Engineer: An arginine on a target helix meets the antibody's heavy-chain CDR-H3, offering both a charge and a long stem to lean on. The target is a response regulator transcription factor from Enterococcus faecium, possibly just one domain, and the binder is an Fv.

Target sequence: MSGLRSGAEDYITKPFDLEELLARVEVVLRRNGKSSSNKLLKWKYIEINEKTRAVTARNQAVSLTPKEYELLLYLIRNKAIILPREKIYQKIWGREEEPNSRTLDLHIQRIRNKLQLGQDLRTIYGVCYLLEG

Starting Fv: VH: EVQLQESGPSLVKPSQTLSLTCSVTGDSVSKQPWSWIRKFPGNKLEYMGYIDEDGITQYHPSLKSRISITRDTSKNQHYLQLSSVTTEDTATYYCANFALEYWGEGTLVTVSA VL: DIVLTQSPATLSVTPGDSVSLSCRASQSVQYDLHWYQQKSHESPRLLIKYANRLESGIPSRFSGSGSGTDFTLSINSVETEDFGMYFCQQSLNFPHTFGGGTKLEIK

Structure prediction before any mutation:
């Protein structure tokens, strides 16, 4: 970890006071930690704590698998945007979807049911998905 | 080309466990979800459940207490177990992928005393 | 569970006729409605996926239309090989459900 003293000029003129550097880093981490501990993502009736990965729907805790969580997070971050299935699959699974696989459709169905998304999560033209805004 | 083949007994006694195997060729059991479907006398089809690529299952609510779908990725097979069968479980059983694009030949299982 | 109601239950036609088969859902399934053909002693075969997308290898005389709750499978100029059972199936909600079927038979 390089020195993170106040100001670039300060850093250049002081070789390294390790104790002071660690104190400044600690202050920055506390401020960022405080900021990241309040990182709640909200959409209509869903809340996600991105630090703990806790998900609630209509004030009820919902248990999601890792793939379901990542899929939900991606959809919420792209709300009101029509997403092609290929793009979603590549993002969540990190590879091209097998030609006849419907793994994405399965996970969409699961989160729709578990989070009671109903018609808010739409299949568009049989090849895209849209989370309503 | 993906091919699916069911195997198992054609006759099972009431209260026993029905066990079927689906052998998959041309695709990997670990790469997509796989399903079991049954067709009753009278042409009624029922989607029994699936196992996904991570081994996670979902079952028809009416079967939840009696059904188990499992897989063996090294043999490229997936399996159906249905416990405590009755004559109402008499049906032709099919394995298929989740999306029902590839179906096995089907195997008639009769539950009879 | 989403109920799919197919009509008519039986459709008697002469080869060369054009026909339409209906599937109605008890609630919207959006476009997540698929059509299967099952001939005697055969496994079901996927014809149409997502309401209107023709599966590879299926003759172009088959087509699908509709969305939401009302869906139609059309066969333009029925051939003798087309006689058998036709099922619709929804995949929007688990459990996936099938219609009761339409039997297409020779007049």
């Amino acid at each position: 970890m390089s020195g993170l003293r106040s100001g670039a000029e300060d850093y250049i003129t002081k070789p390294f006071d390790l104790e002071e550097l660690l104190a400044r880093v600690e202050v920055v981490l506390r401020r960022n930690g405080k900021s990241s501990s309040n990182k709640l993502l909200k959409w209509k009736y869903i809340e996600i704590n991105e630090k703990t990965r806790a998900v609630t729907a209509r004030n009820q805790a919902v248990s999601l698998t890792p793939k379901e969580y990542e899929l939900l997070l991606y959809l919420i971050r792209n709300k009101a945007i029509i997403l092609p299935r290929e793009k979603i699959y590549q993002k969540i699974w990190g590879r091209e979807e097998e030609p006849n696989s419907r793994t994405l459709d399965l996970h969409i169905q699961r989160i729709r049911n578990k989070l009671q998304l109903g018609q808010d999560l739409r299949t568009i033209y049989g090849v895209c998905y849209l989370l309503e805004g | 080309e993906v091919q699916l083949q069911e195997s198992g007994p054609s006759l099972v006694k009431p209260s026993q466990t029905l066990s079927l195997t689906c052998s998959v060729t041309g695709d990997s059991v670990s790469k997509q979800p796989w399903s079991w479907i049954r067709k009753f006398p009278g042409n009624k089809l029922e989607y029994m459940g699936y196992i996904d690529e991570d081994g996670i299952t979902q079952y028809h609510p009416s079967l939840k207490s009696r059904i188990s779908i499992t897989r063996d990725t090294s043999k490229n097979q997936h399996y159906l177990q249905l416990s405590s069968v009755t004559t109402e479980d008499t049906a032709t059983y099919y394995c298929a992928n989740f999306a029902l694009e590839y179906w096995g030949e089907g195997t008639l299982v009769t539950v009879s005393a | 569970d989403i109920v799919l109601t197919q009509s008519p239950a039986t459709l008697s036609v002469t080869p060369g006729d054009s026909v339409s088969l209906s599937c109605r859902a008890s609630q919207s399934v959006q476009y997540d409605l698929h059509w299967y053909q099952q001939k005697s002693h055969e496994s079901p075969r996927l014809l149409i996926k997502y309401a209107n997308r023709l599966e590879s290898g299926i003759p172009s005389r088959f087509s699908g239309s509709g969305s939401g709750t009302d869906f139609t499978l059309s066969i333009n100029s029925v051939e003798t090989e087309d006689f058998g059972m036709y099922f619709c199936q929804q995949s929007l909600n688990f459990p996936h459900t099938f219609g009761g079927g339409t039997k297409l038979e020779i007049k």

Analyst: That arginine is R102, numbering sequentially along each chain. Heavy-chain loops cover target R102, L106 and R110, while light-chain loops reach Q109, R112 and the stretch from Q119 to G126. All structures and binding effects here come from computation, not experiment. Each step is compared with the reference, the best design so far.

Engineer: What does light-chain N to I at position 93, in CDR-L3, do?

Analyst: It is predicted to be tolerated. Asparagine only grazes target Q109 and R112, and isoleucine grazes just Q109, so the hydrophobic side chain gains no real contact. The starting design remains the reference.

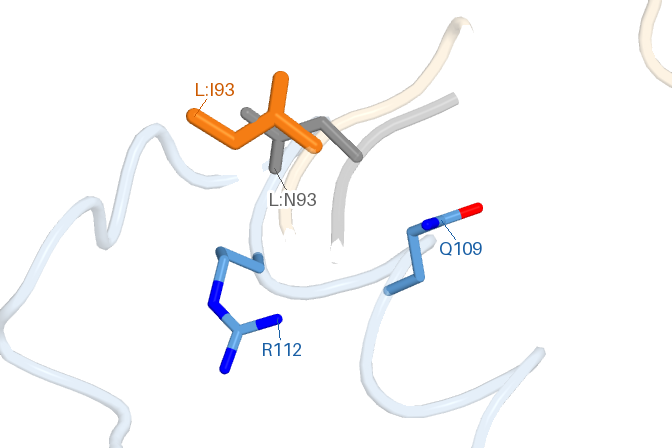
Light-chain N to I at position 93 with target Q109 and R112, showing the old side chain in gray, the new in orange and target residues in blue. In every panel, a dashed line is a polar contact in that particular model; only those that persist from model to model count as bonds in the text.

Engineer: And heavy-chain Y to L at position 102, in CDR-H3?

Analyst: The score is essentially unchanged, so tyrosine stays. Either residue merely brushes target N100. Light-chain Q30 loses its hydrogen bond to the backbone of target L121, at no evident cost.

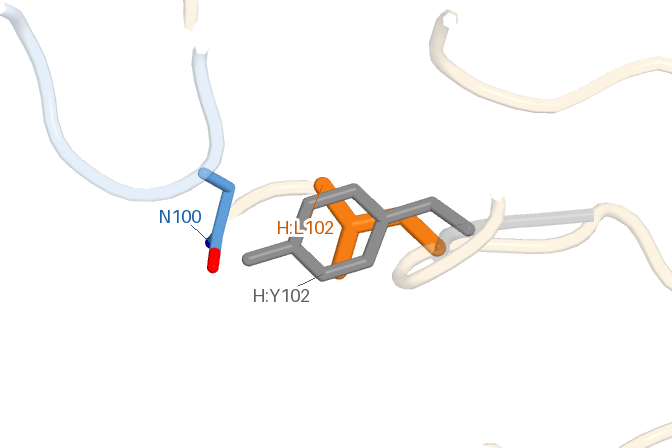
Heavy-chain Y to L at position 102, with target N100.

Engineer: How about light-chain Y to N at position 31, in CDR-L1?

Analyst: This is predicted to be neutral and is not kept. Tyrosine skims target T123 and Y125, while the shorter asparagine makes no lasting contact. The ring apparently contributes little.

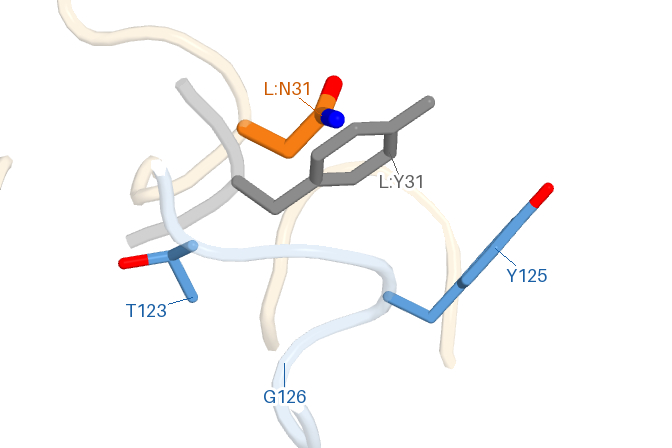
Light-chain Y to N at position 31, with target T123, Y125 and G126.

Engineer: What follows from light-chain L to G at position 92?

Analyst: It is predicted to impair binding. This CDR-L3 leucine rests against target R112 and hydrogen-bonds to it through its own backbone. With glycine, the complex cannot be modelled reliably. Losing the side chain probably removes packing and loosens the loop, so leucine stays.

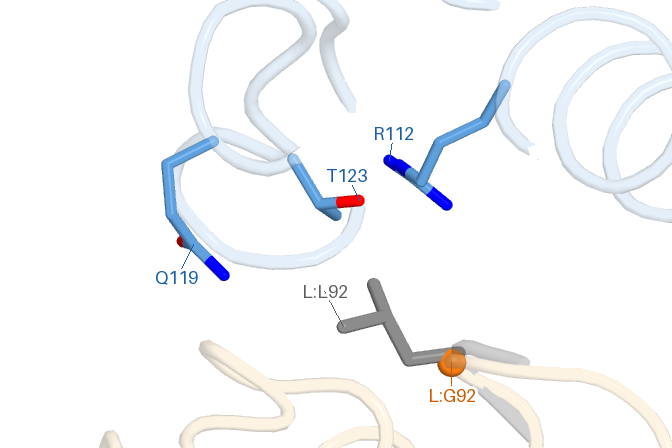
Light-chain L to G at position 92, overlaid on the reference pose, with target R112, Q119 and T123.

Engineer: And heavy-chain D to W at position 54, in CDR-H2?

Analyst: It is far inferior by the score and is dropped. Aspartate has no persistent target contact, yet tryptophan leaves the docking uncertain. Lost contacts cannot explain that; the large ring may crowd the target or distort the loop.

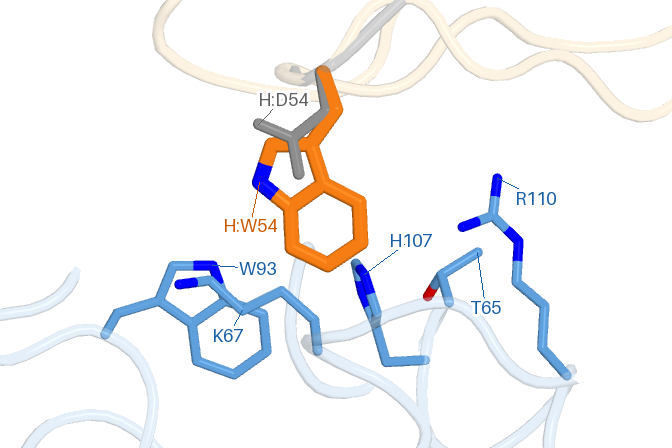
Heavy-chain D to W at position 54, overlaid on the reference pose, with target T65, K67, W93, H107 and R110.

Engineer: What about heavy-chain T to Q at position 57, in the same loop?

Analyst: The predictions treat it as tolerated, without gain. Threonine lies at the fringe of target R110, and glutamine finds no consistent partner, suggesting a peripheral position. The reference stands.

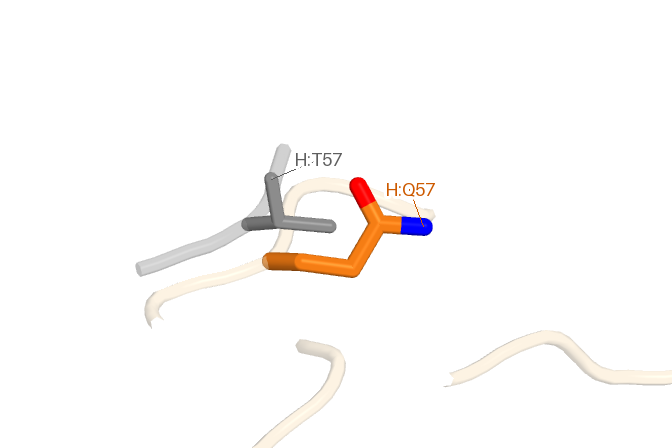
Heavy-chain T to Q at position 57, with no target residue near enough to draw.

Engineer: How does light-chain Y to F at position 50, in CDR-L2, fare?

Analyst: It scores level with the reference and is not adopted. Without the hydroxyl, the ring still lies against target G126 and also meets R102. Meanwhile light-chain F94 loses its packing with target Q109, so the changes may offset each other.

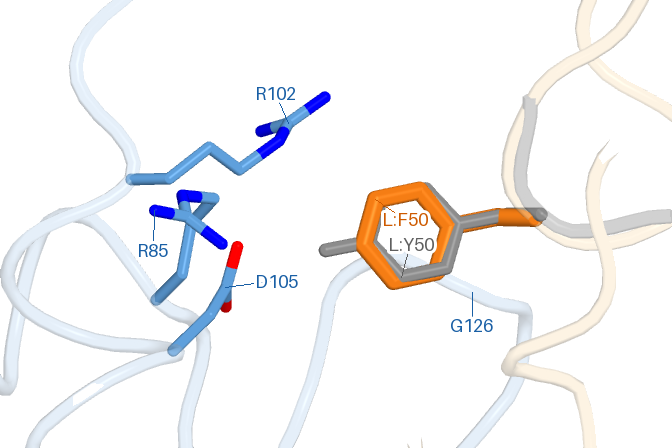
Light-chain Y to F at position 50, with target R85, R102, D105 and G126.

Engineer: And heavy-chain E to F at position 53, in CDR-H2?

Analyst: That is predicted to be severely damaging. Glutamate sits against target T103, whereas phenylalanine yields no dependable binding arrangement. Either the added bulk or the loss of a polar, charged tip could be responsible. Glutamate stays.

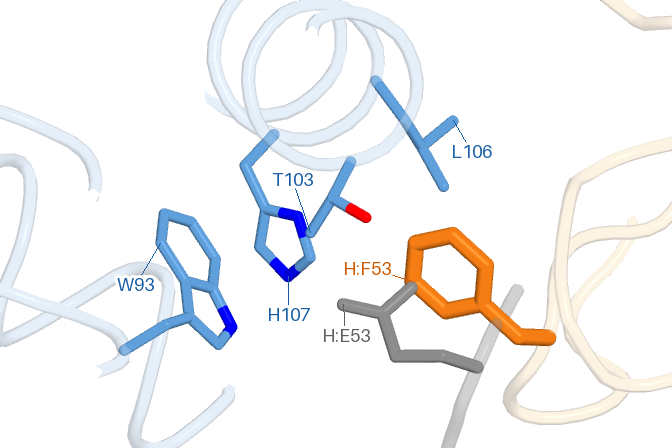
Heavy-chain E to F at position 53, with target W93, T103, L106 and H107.

Engineer: What about heavy-chain E to L at position 53?

Analyst: Leucine is also predicted to impair binding greatly and is discarded. Again, a contact with target T103 gives way to an uncertain complex. Since leucine is close to glutamate in size, lost polarity or charge is a likelier shared cause than bulk.

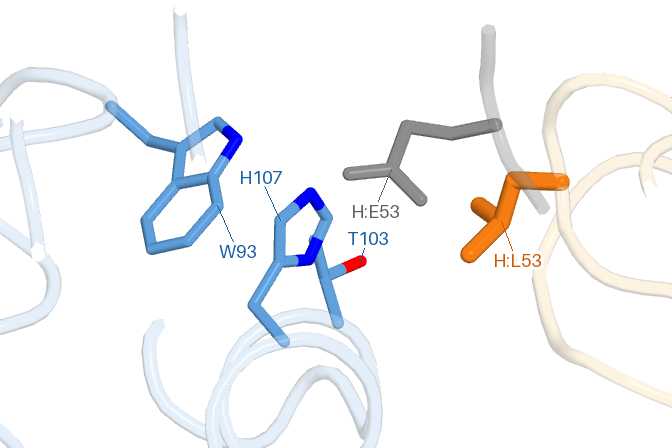
Heavy-chain E to L at position 53, with target W93, T103 and H107.

Engineer: What happens with heavy-chain F to W at position 98, in CDR-H3?

Analyst: It is predicted to improve binding and becomes the reference. Phenylalanine covers target R102 and L106; tryptophan keeps these and extends to D105 and Q109. The broader ring probably fills this helix face better. Elsewhere, light-chain Q30 settles against target Q119, while light-chain F94 loses its packing with Q109.

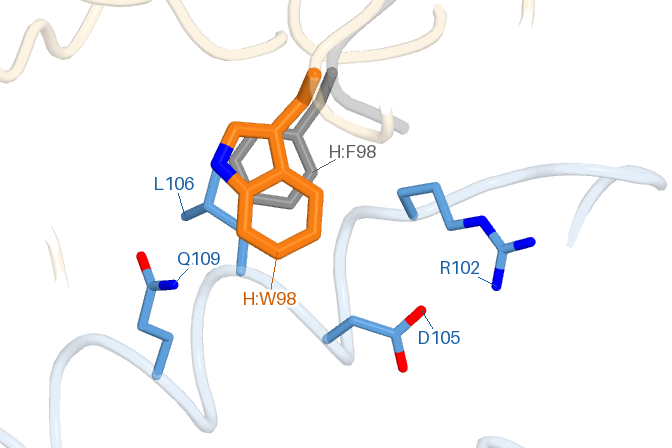
Heavy-chain F to W at position 98, with target R102, D105, L106 and Q109.

Engineer: And light-chain K to R at position 49, in the framework?

Analyst: The score hardly moves, so lysine remains. Both side chains put a positive charge near target R102, presumably leaving any repulsion in place.

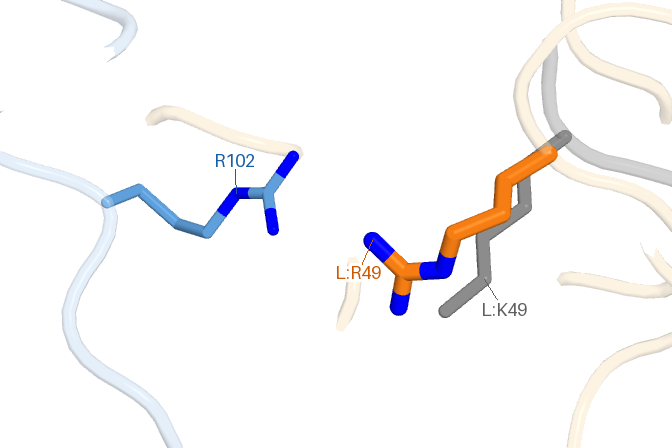
Light-chain K to R at position 49, with target R102.

Engineer: What does light-chain R to S at position 53, in CDR-L2, do?

Analyst: It is predicted to be tolerated but is not carried forward. Arginine lies against target Y125 and hydrogen-bonds to its backbone. Serine loses those contacts, and light-chain Y31 also stops packing there. This edge of the site seems to contribute little.

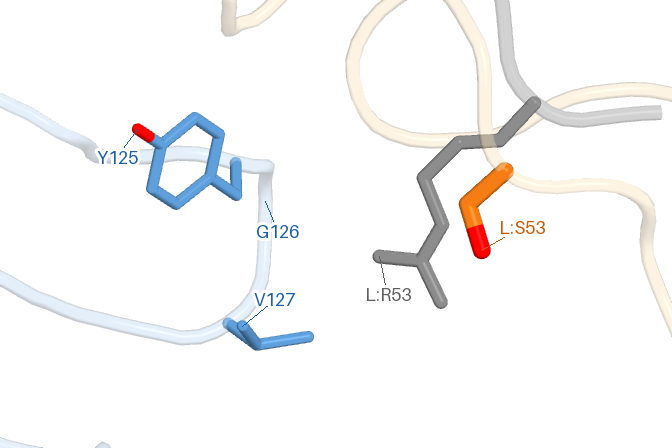
Light-chain R to S at position 53, with target Y125, G126 and V127.

Engineer: And next door, light-chain N to R at position 52?

Analyst: No appreciable change in binding is predicted. Despite its length and charge, arginine only glances off target Y125, as asparagine does. Asparagine stays.

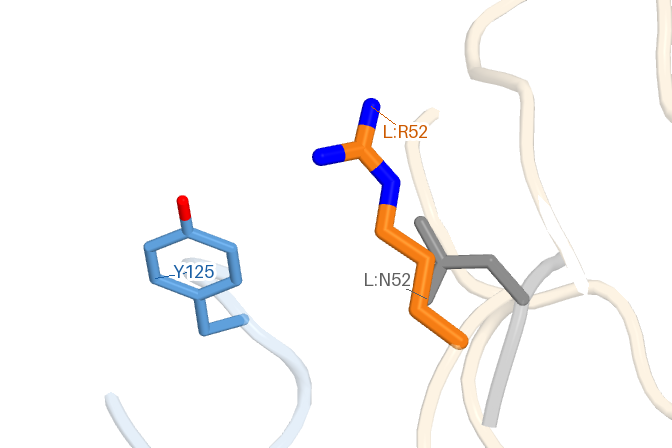
Light-chain N to R at position 52, with target Y125.

Engineer: How about heavy-chain Y to D at position 102?

Analyst: This comes out even by the score, and tyrosine is retained. In the current reference it hydrogen-bonds to target N100. Aspartate makes no stable contact, and light-chain Q30 loses its packing with target Q119. With leucine also tolerated, this position looks permissive.

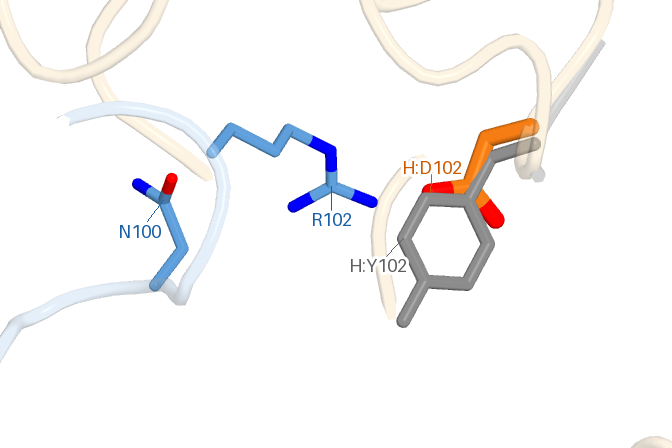
Heavy-chain Y to D at position 102, with target N100 and R102.

Engineer: What comes of heavy-chain A to L at position 99, in CDR-H3?

Analyst: It is superior by the score and joins heavy-chain W98 in the reference. Both alanine and leucine contact target R102, but leucine offers more hydrocarbon surface to the arginine's stem. That may steady R102, which now hydrogen-bonds to light-chain Y50.

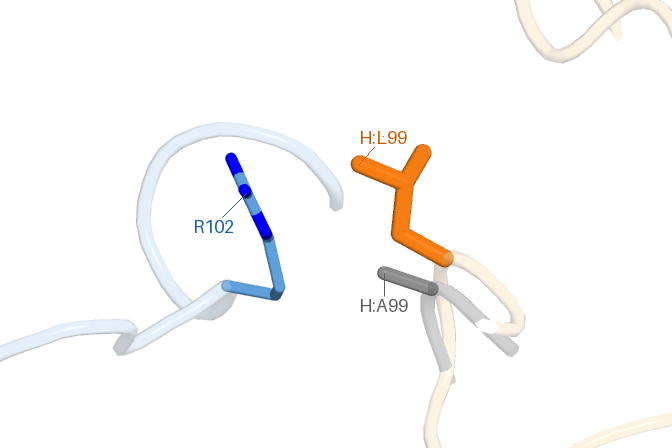
Heavy-chain A to L at position 99, with target R102.

Engineer: And heavy-chain P to G at position 33, in CDR-H1?

Analyst: The predicted damage is large, so proline stays. Its ring nestles against target R102 and L106, and with glycine no trustworthy placement emerges. Glycine likely sacrifices both that nonpolar contact and the loop's stiffness.

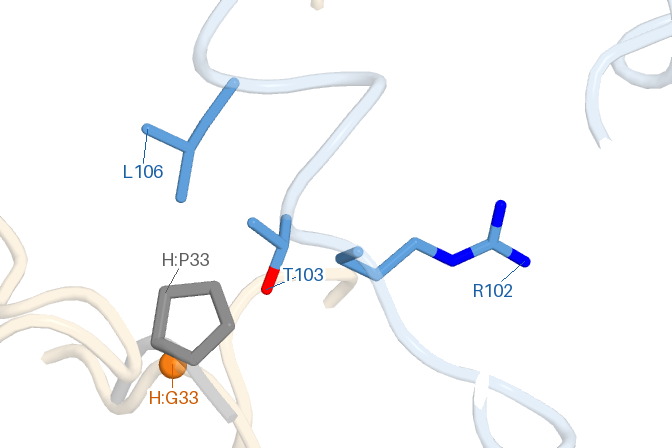
Heavy-chain P to G at position 33, overlaid on the reference pose, with target R102, T103 and L106.

Engineer: What about light-chain N to L at position 93?

Analyst: It is predicted to be strongly advantageous and becomes the reference. Where asparagine grazes target Q109 and R112, leucine fits against R112 and N113. Light-chain D32 gains a salt bridge to target R112, and light-chain Y50 meets target T123. Light-chain Q30 trades its hydrogen bond to target Q119 for one to the G118 backbone.

Isoleucine's neutral result suggests that hydrophobicity alone is insufficient, and leucine, branching farther from the backbone, may fit better. However, the isoleucine variant lacks heavy-chain W98 and L99, so the comparison is imperfect.

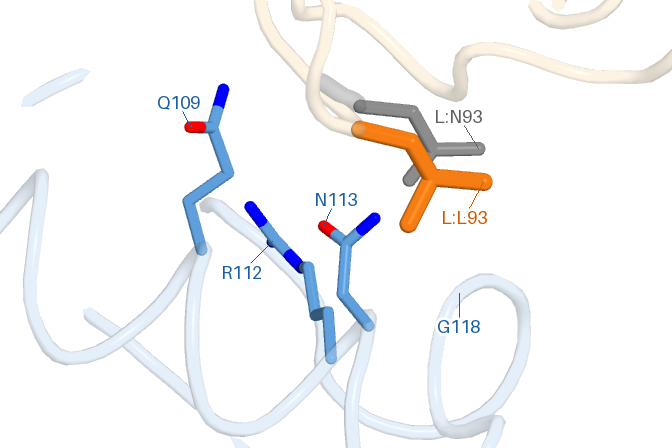
Light-chain N to L at position 93, with target Q109, R112, N113 and G118.

Engineer: Which design is best overall?

Analyst: The one combining heavy-chain W98 and L99 with light-chain L93. It is far superior to the start by the score, and its interface is modelled with confidence.

Final Fv: VH: EVQLQESGPSLVKPSQTLSLTCSVTGDSVSKQPWSWIRKFPGNKLEYMGYIDEDGITQYHPSLKSRISITRDTSKNQHYLQLSSVTTEDTATYYCANWLLEYWGEGTLVTVSA VL: DIVLTQSPATLSVTPGDSVSLSCRASQSVQYDLHWYQQKSHESPRLLIKYANRLESGIPSRFSGSGSGTDFTLSINSVETEDFGMYFCQQSLLFPHTFGGGTKLEIK

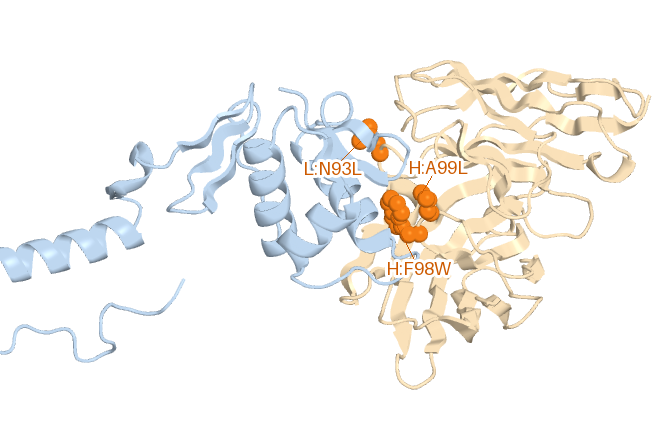
The final complex, with the target pale blue, the binder pale orange and the substituted side chains as orange spheres.

Engineer: So what does this target want from a binder?

Analyst: The predictions favor close nonpolar packing along the helix from target R102 to N113. On the heavy-chain side, that means proline at 33, a broad tryptophan at 98 and leucine at 99. On the light-chain side, it means leucines at 92 and 93 against target R112.

Acidic partners complete the modelled fit: heavy-chain E101 with target R102, heavy-chain D52 with R110, and light-chain D32 with R112. Light-chain Q30 hydrogen-bonds to the target backbone, and light-chain S91 and H96 to target Q109. No step tests these positions directly.

The predictions also favor keeping polar heavy-chain E53, which hydrogen-bonds to target T103 in the final model. They argue against hydrophobic replacements there, tryptophan at heavy-chain 54, and glycine at heavy-chain 33 or light-chain 92. Heavy-chain 57 and 102 and the light-chain residues around target Y125 accept the substitutions tried, but with no predicted gain.